User: Which surface of the target does this binder cover? The target is a DUF7718 domain-containing protein from Bacteria, and the binder is an antibody Fv. Its residues are numbered straight through each chain, with H: for heavy and L: for light.
Target sequence: MVQYETKIGDRWYPVVRYDTAHGVAHKDVLNHRGLREKVMLGEMDYKEALNLADADIRENWTSYKAQFLRRMGK
Starting binder, heavy then light chain: VH: EVQLQESGTELVKPGASVKISCKASGYTSRLYAMHWVKQRPEQGLEWIGYIFPGLGIIKYNEKFKVKATLTADQSSSTAYMQLNSLTSEDSAVYFCKRFHIIRIADDYWGQGTTLTVSS VL: DIELTQSPSSLSASLGGKVTITCKASQDISDLLGWYQHKPGKGPRLLIHYASSLAPGIPSRFRGSGSGRDYSFSISNLEGGDIATYYCLQHLPLHTFGGGTKLEIK

Modelled complex:
């Protein structure tokens, strides 16, 4: 499992999570209520899923943070 | 702007092999896959497989797993598909398609490569 | 793997009319469905992604709807430039195409 978290105030929130079970990878997109979107990515071994997660998080974490903050409603 | 340029039309004999190229221009990312698609008038569009060159991920439609081999050269932003043991059933138009796994509206197609396998 | 059953295989309609095409998946694909227009001599063109979202630059007379396994696509105010073959496509995890729908305008 690979997870991007953001700190808002003094709390850490999971924002995006990559996981694999039985050789099938998925991505979870979370909000502050834990509400999520699940994207099935298909057959990937652990190394493939890790490489994908790393690429996604490194390229997009600022967009993920901005979307997460917008959904919080303030 | 992204553009995909495929190699030219091929006329080949049965039993031969061919290697089709697809060069991408513009912005690149490890999150882009190159997909390959076969088009025949009566069979429509069939997905062959994809390659993520920056991630080292390659997946095939089981139907094409023996027929096709996908490779890529990241330094030239070029993807390749080799088709082996050609028969008349391999005569088709072959498209490359660049797909972003996150921004799925970020969708670009090559112009198509016509392959004719004749005796 | 997932199969997409697209209906009908062909349509004939009048200029200014409306057509509807359906796509049924063999299992739930969670709105990860695109609709494509394909004209001879060109690569396919993405019209709709995420089942109902217009791709950039696509006019709103193209519409997509549905969820789970059952999806629909419509073209309103048909124009001569809409003569094409239309495909549904599952975008993830693998690309699975529907059988296509050939649109003719009389």
């Amino acid at each position: 499992m690979v997870q991007y978290e953001t700190k808002i105030g003094d709390r850490w929130y999971p924002v995006v999570r990559y996981d694999t079970a039985h050789g099938v990878a998925h991505k979870d997109v979370l909000n502050h209520r834990g509400l999520r979107e699940k994207v099935m990515l298909g057959e990937m071994d652990y190394k493939e899923a890790l490489n994908l997660a790393d690429a996604d998080i490194r390229e997009n974490w600022t967009s993920y943070k901005a979307q997460f903050l917008r959904r919080m409603g303030k | 702007e992204v553009q995909l340029q495929e190699s030219g039309t091929e006329l080949v004999k049965p039993g031969a092999s061919v290697k089709i190229s697809c060069k991408a221009s513009g912005y690149t990312s490890r999150l882009y896959a190159m997909h390959w698609v076969k088009q025949r008038p009566e069979q429509g569009l069939e997905w062959i497989g994809y390659i993520f060159p920056g991630l080292g991920i390659i997946k095939y439609n089981e139907k094409f797993k023996v027929k096709a081999t996908l490779t890529a050269d990241q330094s030239s932003s070029t993807a390749y598909m080799q088709l082996n043991s050609l028969t008349s059933e391999d005569s088709a138009v072959y498209f490359c398609k660049r797909f972003h796994i996150i921004r799925i509206a970020d969708d670009y197609w090559g112009q198509g490569t016509t392959l004719t396998v004749s005796s | 793997d997932i199969e997409l059953t697209q209906s009908p295989s062909s349509l004939s309609a009048s200029l200014g009319g409306k057509v509807t095409i359906t796509c049924k998946a063999s299992q739930d694909i969670s709105d990860l469905l695109g609709w494509y227009q394909h004209k001879p001599g060109k690569g396919p063109r993405l019209l709709i992604h995420y089942a109902s979202s217009l791709a950039p630059g696509i006019p709103s007379r193209f519409r997509g709807s549905g969820s789970g396994r059952d999806y629909s696509f419509s073209i309103s105010n048909l124009e001569g430039g809409d003569i094409a073959t239309y495909y549904c496509l599952q975008h993830l995890p693998l690309h699975t195409f529907g059988g296509g729908t050939k649109l003719e305008i009389k």

Expert: It covers a patch where a helix lies beside neighbouring strands. Target Leu41 and Leu52 offer greasy surface, while target Glu43, Glu48, Asp56 and Glu59 make much of the rest acidic. At the start, H:Ile101 packs against both leucines, H:Lys59 pairs with target Glu48, and H:Arg30 pairs with target Asp54. Everything here, structures and binding effects alike, is computed; none of it has been measured.

User: Take H:R30N + H:I101F + H:I102F, one swap in CDR-H1 and two in CDR-H3. I'd welcome your opinion on whether this mutant pushes the affinity of the binder up or down.

Expert: Up, by prediction, and it becomes the best design so far. H:Arg30 gives up its salt bridge with target Asp54, and H:Asn30 only grazes target Ala55. In exchange, H:Phe102 reaches target Lys27, Leu41, Leu52 and Asp56, where H:Ile102 touched only Asp56. H:Phe101 keeps target Leu41 but not Leu52. The broader aromatic contact at 102 probably helps, though the three swaps came together and can't be credited separately.

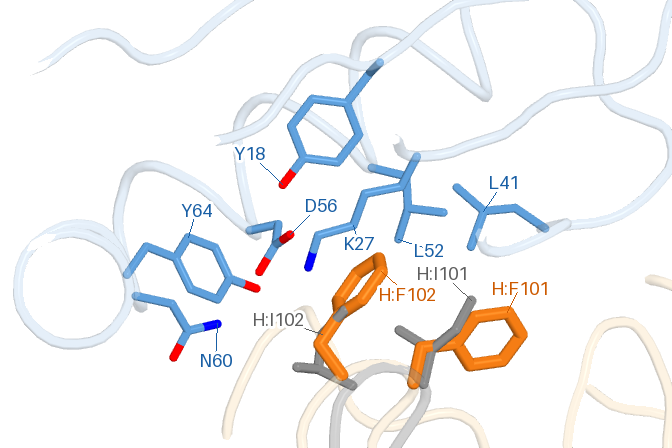
H:I101F + H:I102F, with the old side chains in gray, the new ones in orange, and target Lys27, Leu41, Leu52 and Asp56 in blue. Dashes in these pictures mark polar contacts in a single prediction; some don't hold up in repeat predictions, and the text doesn't count them.

User: Now the light chain. L:Leu92 in CDR-L3 only grazes target Val39 and Met40. Would ordering L:L92Y give me a better binder than I have now?

Expert: Yes, a better binder is predicted, and this swap is carried forward. L:Tyr92 packs on target Val24, Gly42 and Glu43, and its backbone pairs with the backbone of Glu43. The binder also shifts on the target: H:Phe102 gains target Tyr18, while H:Lys59 loses a hydrogen bond to the backbone of Glu43. A large aromatic side chain plausibly fills this edge better than leucine, but the shift may contribute too.

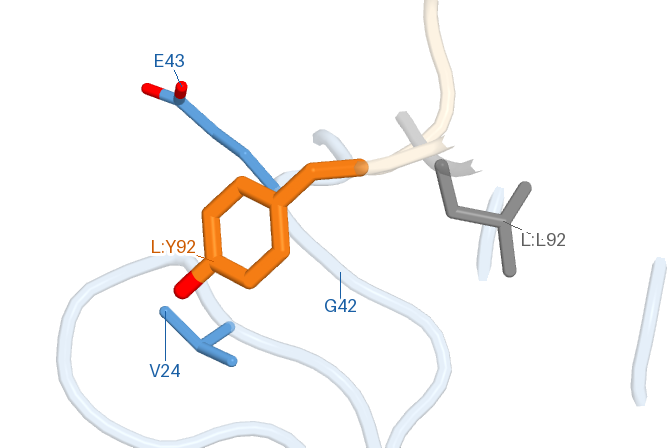
L:L92Y beside target Val24, Gly42 and Glu43, with the old binder laid onto the new pose.

User: Next, H:F52Y + H:F102I + L:P93R, touching CDR-H2, CDR-H3 and CDR-L3. What consequence does this mutant have for the binding of the binder to the target?

Expert: None that the predictions can separate; binding is about unchanged, and the best design so far stays as it was. H:Tyr52 still packs on target Leu52, as H:Phe52 did. L:Arg93 adds a salt bridge with target Glu43, where L:Pro93 only packed. Against that, H:Ile102 keeps target Tyr18 and Asp56 but drops Lys27, Leu41 and Leu52. A gain in charge pairing may be offset by lost greasy contact, though the trial can't prove it.

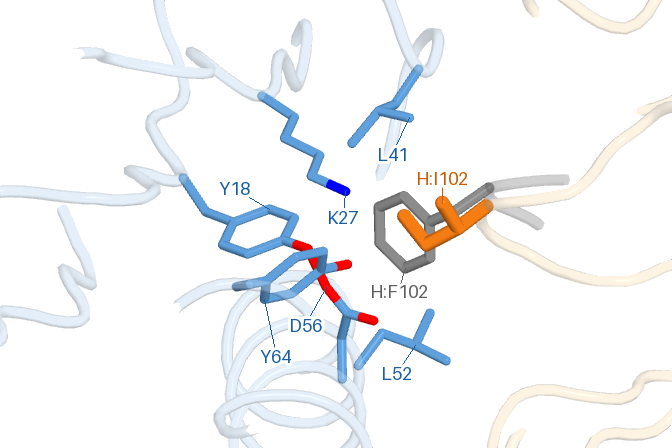
H:F102I near target Tyr18, Lys27, Leu41, Leu52 and Asp56.

User: Suppose H:Phe102 stays and its neighbour changes instead: H:F52Y + H:F101P + L:P93R. Classify the effect on binding to the target as increased, decreased, or unchanged.

Expert: Increased, according to the model, so all three swaps join the best design so far. H:Pro101 packs on target Leu52 but leaves Met44, which H:Phe101 also touched. L:Arg93 again forms its salt bridge with target Glu43. Elsewhere, H:Tyr50 gains a hydrogen bond to target Glu48, and H:Lys59 trades its salt bridge with Glu48 for one with Asp45. Opposite charges at L:93 offer a sensible partial reason; what proline adds isn't clear from its contacts.

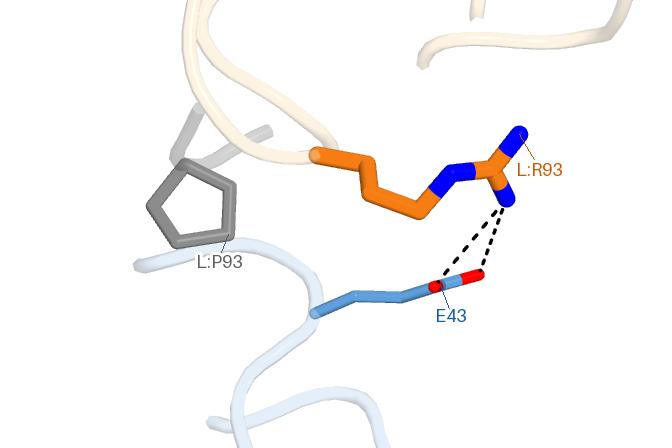
L:P93R facing target Glu43, with the old binder laid onto the new pose.

User: H:Leu31 in CDR-H1 packs on target Leu52, Ala55 and Asp56. Briefly: H:L31H and binding?

Expert: Impairs it, with a large predicted loss, so H:Leu31 stays. H:His31 gains a hydrogen bond to target Glu59 but packs only on Ala55. The hydrogen bonds from H:Ser29 and from the backbone of H:Asn30 to Glu59 both disappear. The likely reason is that a polar side chain is a poor substitute for leucine against this greasy part of the helix.

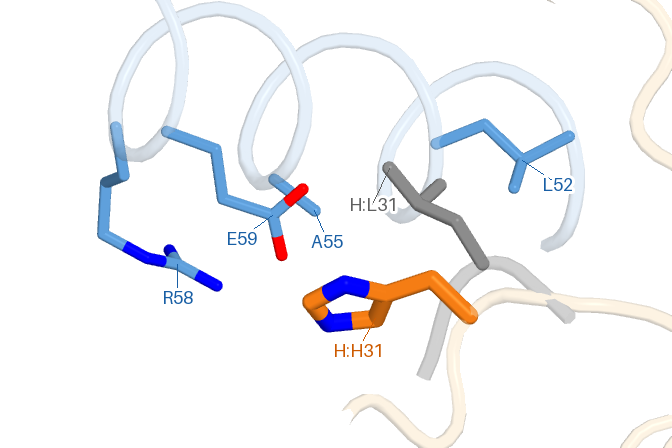
H:L31H near target Leu52, Ala55 and Glu59, with the old binder laid onto the new pose.

User: L:Leu32 in CDR-L1 packs on target Met40. Does L:L32S cost us anything in binding to the target?

Expert: Yes, much of the binding is predicted to be lost, and the swap is dropped. L:Ser32 hardly reaches target Met40. Across the interface, H:Tyr50 loses its hydrogen bond to target Glu48 and H:Pro101 loses Leu52, although H:Lys59 regains its salt bridge with Glu48. Serine is probably too small and too polar to replace leucine beside methionine.

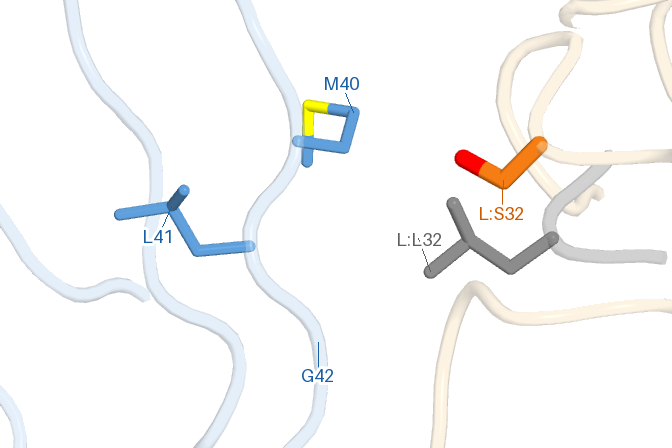
L:L32S beside target Met40, Leu41 and Gly42.

User: What about keeping that position greasy? I'd welcome your opinion on whether L:L32I pushes the affinity of the binder up or down.

Expert: Down, by prediction, though less severely than with serine; L:Leu32 remains. L:Ile32 still packs on target Met40, and no other listed contact changes. The contacts therefore don't explain the loss. Leucine's particular shape may matter here, but that is only a guess.

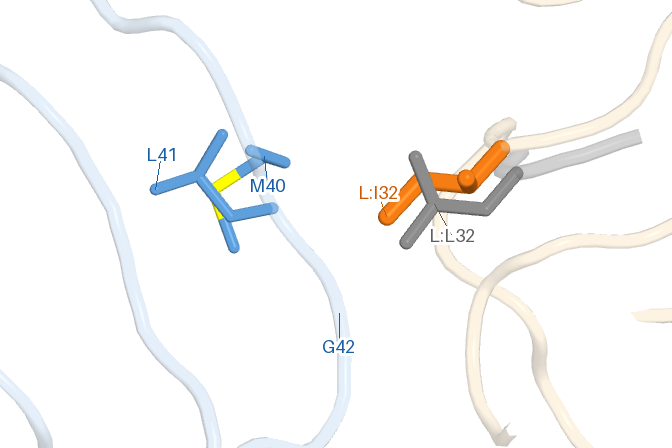
L:L32I beside target Met40, Leu41 and Gly42.

User: Let me revisit CDR-H3 and CDR-L3 together. Would ordering H:P101F + H:F102I + L:R93P give me a better binder than I have now?

Expert: No, a far worse binder is predicted, and the best design so far is kept. H:Phe101 packs on target Leu41 and Leu52, more than H:Pro101 does. But H:Ile102 holds only Asp56, and L:Pro93 loses the salt bridge with Glu43. The binder shifts, and L:Tyr92 no longer packs on target Val24. Losing both aromatic coverage and a charge pair plausibly hurts, but the swaps can't be separated.

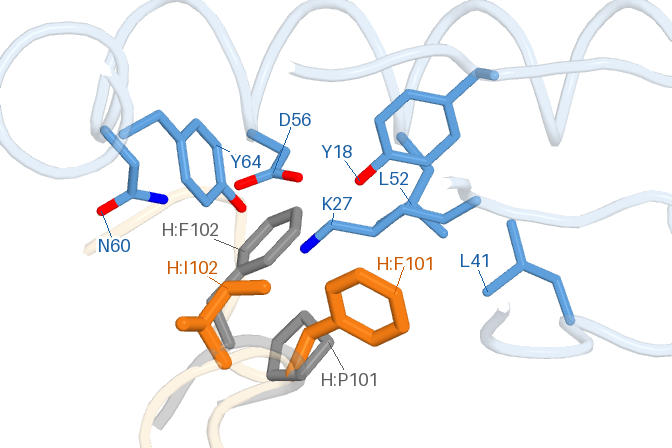
H:P101F + H:F102I near target Tyr18, Lys27, Leu41, Leu52 and Asp56, with the old binder laid onto the new pose.

User: What consequence does H:N30I + H:F102I + L:Y92L have for the binding of the binder to the target?

Expert: Binding is predicted to become weaker, so none of these swaps is adopted. H:Ile30 adds packing on target Ala55 and keeps the backbone hydrogen bond to Glu59. L:Leu92 still packs on target Val24 and Glu43, adds Gly42, and keeps the backbone pairing. H:Ile102, however, retains only Lys27 and Asp56, losing Tyr18, Leu41 and Leu52. That lost aromatic coverage is a reasonable suspect, not an isolated cause.

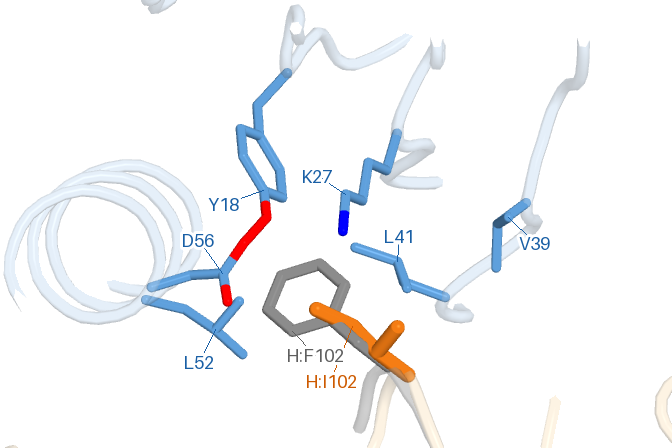
H:F102I near target Tyr18, Lys27, Leu41, Leu52 and Asp56.

User: Now H:P101F + L:Y92K + L:R93S, leaving H:Phe102 alone. Classify the effect on binding to the target as increased, decreased, or unchanged.

Expert: Decreased, and by a wide predicted margin; the best design so far stands. H:Phe101 gains packing on target Leu41 and Met44 while keeping Leu52. L:Lys92 keeps the backbone pairing with Glu43 but loses the side-chain packing on Val24 and Glu43. L:Ser93 has a hydrogen bond to Glu43 instead of a salt bridge. The weaker light-chain contacts may outweigh the extra packing at H:101, though the trial doesn't show which swap does the damage.

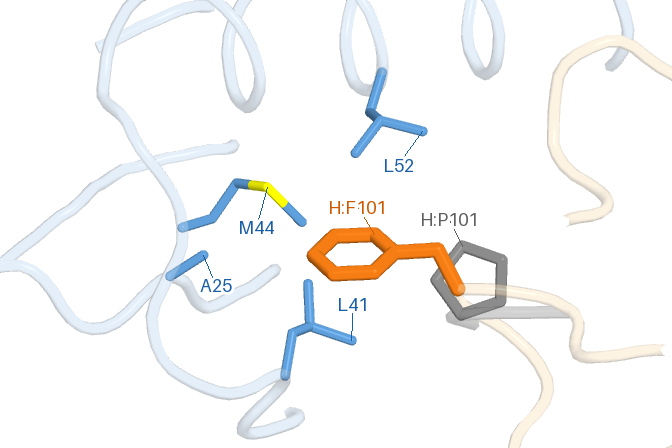
H:P101F near target Leu41, Met44 and Leu52.

User: Briefly: H:S29H + H:Y50H + L:Q27A and binding? These sit in CDR-H1, CDR-H2 and CDR-L1.

Expert: Impairs it, with a large predicted drop, so all three are left out. H:His29 packs on target Glu59 but lacks the hydrogen bond H:Ser29 made there. H:His50 has no steady contact, whereas H:Tyr50 both packs on and hydrogen-bonds to Glu48. L:27 has no steady target contact before or after. Losing polar links to the acidic helix is a likely factor, shared between the two heavy-chain swaps.

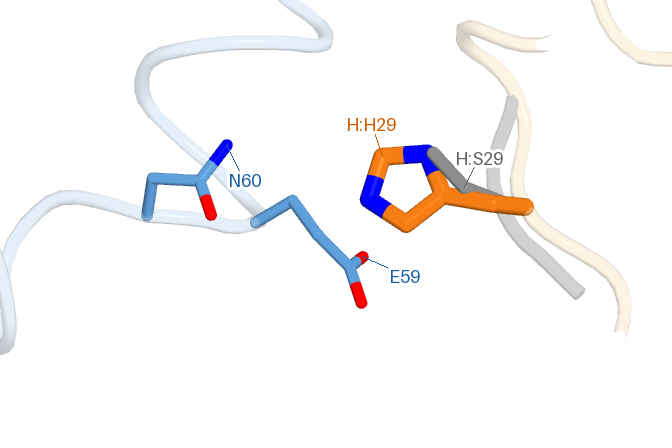
H:S29H near target Glu59 and Asn60.

User: Does H:L31S + H:F102H + L:Y50R cost us anything in binding to the target?

Expert: Yes, the predicted loss is large, and the mutant is not carried forward. H:Ser31 merely skims the helix where H:Leu31 packed. H:His102 hydrogen-bonds to target Lys27 and packs on Lys27 and Val39, but gives up Tyr18, Leu41, Leu52 and Asp56. L:Arg50, in CDR-L2, keeps the hydrogen bond L:Tyr50 makes to the backbone of Met40. The probable problem is less greasy contact at H:31 and H:102, without a way to divide the blame.

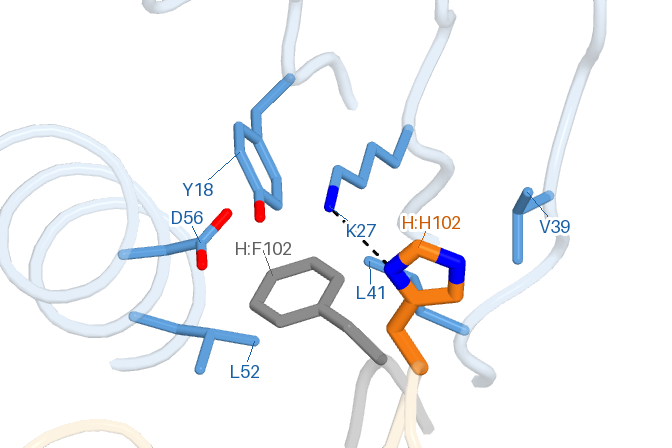
H:F102H near target Tyr18, Lys27, Val39, Leu41, Leu52 and Asp56.

User: Back to L:32, this time with an acid. I'd welcome your opinion on whether L:L32E pushes the affinity of the binder up or down.

Expert: Down, and far down, by prediction; L:Leu32 is kept. L:Glu32 still packs on target Met40 and even hydrogen-bonds to its backbone. Yet H:Tyr50 loses its hydrogen bond to Glu48, and H:Pro101 loses Leu52. A charged side chain is probably costly in a spot that suits a greasy one, even with the new hydrogen bond.

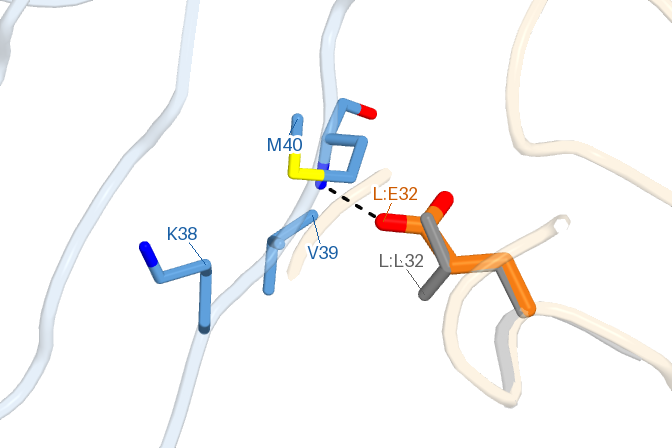
L:L32E near target Lys38, Val39 and Met40, with the old binder laid onto the new pose.

User: Would ordering H:N30D + H:Y52R + H:F102W give me a better binder than I have now?

Expert: No, an equivalent binder is predicted, so the best design so far doesn't change. H:Asp30 gains a salt bridge with target Arg58 but sits close to the like charge of Glu59. H:Arg52 pairs with Glu48 and still packs on Leu52. H:Trp102 keeps Lys27, Leu41 and Asp56, adds Val39, and loses Tyr18 and Leu52. Gains and losses may balance, with tryptophan preserving much of the aromatic contact.

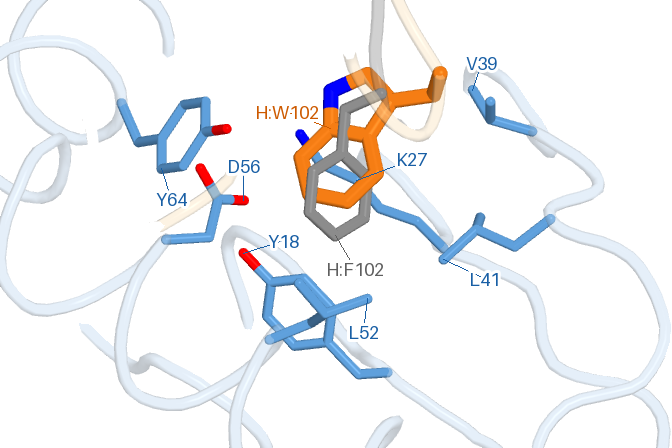
H:F102W near target Tyr18, Lys27, Val39, Leu41, Leu52 and Asp56.

User: L:His91 in CDR-L3 only brushes target Leu41. What consequence does L:H91F have for the binding of the binder to the target?

Expert: None to speak of; predicted binding is about unchanged, and L:His91 stays. L:Phe91 brushes target Leu41 just as lightly. With so little contact either way, a small effect is unsurprising.

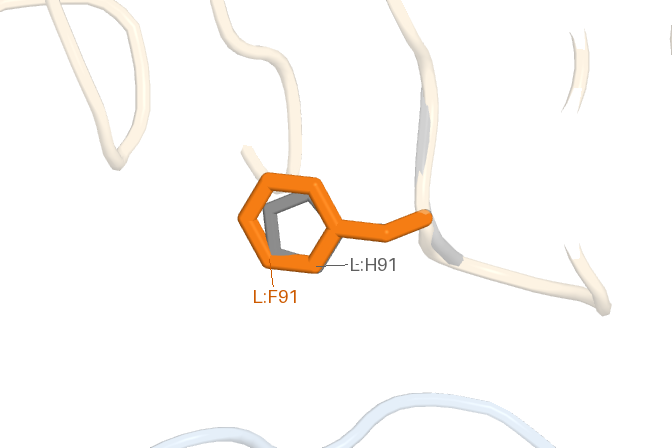
L:H91F, with no target residue close enough to be drawn.

User: So which design comes out on top, and what does it teach about this target?

Expert: The best overall is the mutant that brought in H:F52Y + H:F101P + L:P93R, on top of the earlier H:R30N, H:I102F and L:L92Y. It is predicted to bind far better than the starting design, though whether it really binds is unknown.
Final binder, heavy then light chain: VH: EVQLQESGTELVKPGASVKISCKASGYTSNLYAMHWVKQRPEQGLEWIGYIYPGLGIIKYNEKFKVKATLTADQSSSTAYMQLNSLTSEDSAVYFCKRFHPFRIADDYWGQGTTLTVSS VL: DIELTQSPSSLSASLGGKVTITCKASQDISDLLGWYQHKPGKGPRLLIHYASSLAPGIPSRFRGSGSGRDYSFSISNLEGGDIATYYCLQHYRLHTFGGGTKLEIK

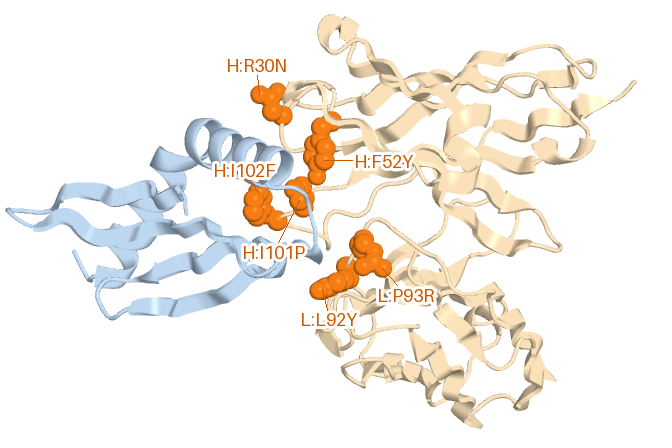
The whole final complex, with the target in pale blue, the binder in pale orange, and side chains that differ from the start as orange spheres.

User: What, then, does this target want from a binder?

Expert: The predictions favor greasy side chains at its centre and well-placed polar or basic ones around it. Keep leucine at H:31, against target Leu52 and Ala55, and at L:32, against Met40. Single swaps to histidine at H:31, and to serine, isoleucine or glutamate at L:32, all look harmful. At H:102, favor a broad aromatic: phenylalanine spans Tyr18, Lys27, Leu41, Leu52 and Asp56, and tryptophan appears in an equivalent mutant. Isoleucine or histidine there covers less, though those were never tested alone.

At the edge, tyrosine at L:92 is supported by its own trial, and arginine at L:93 suits target Glu43, with its separate contribution unproven. H:Ser29 and H:Tyr50 are worth keeping for their hydrogen bonds to Glu59 and Glu48, again with some doubt because they changed together. Proline at H:101 belongs to the best design, but its benefit is not isolated. Avoid trading greasy contact for a lone hydrogen bond: at H:31 and L:32, that exchange is predicted to cost far more than it returns.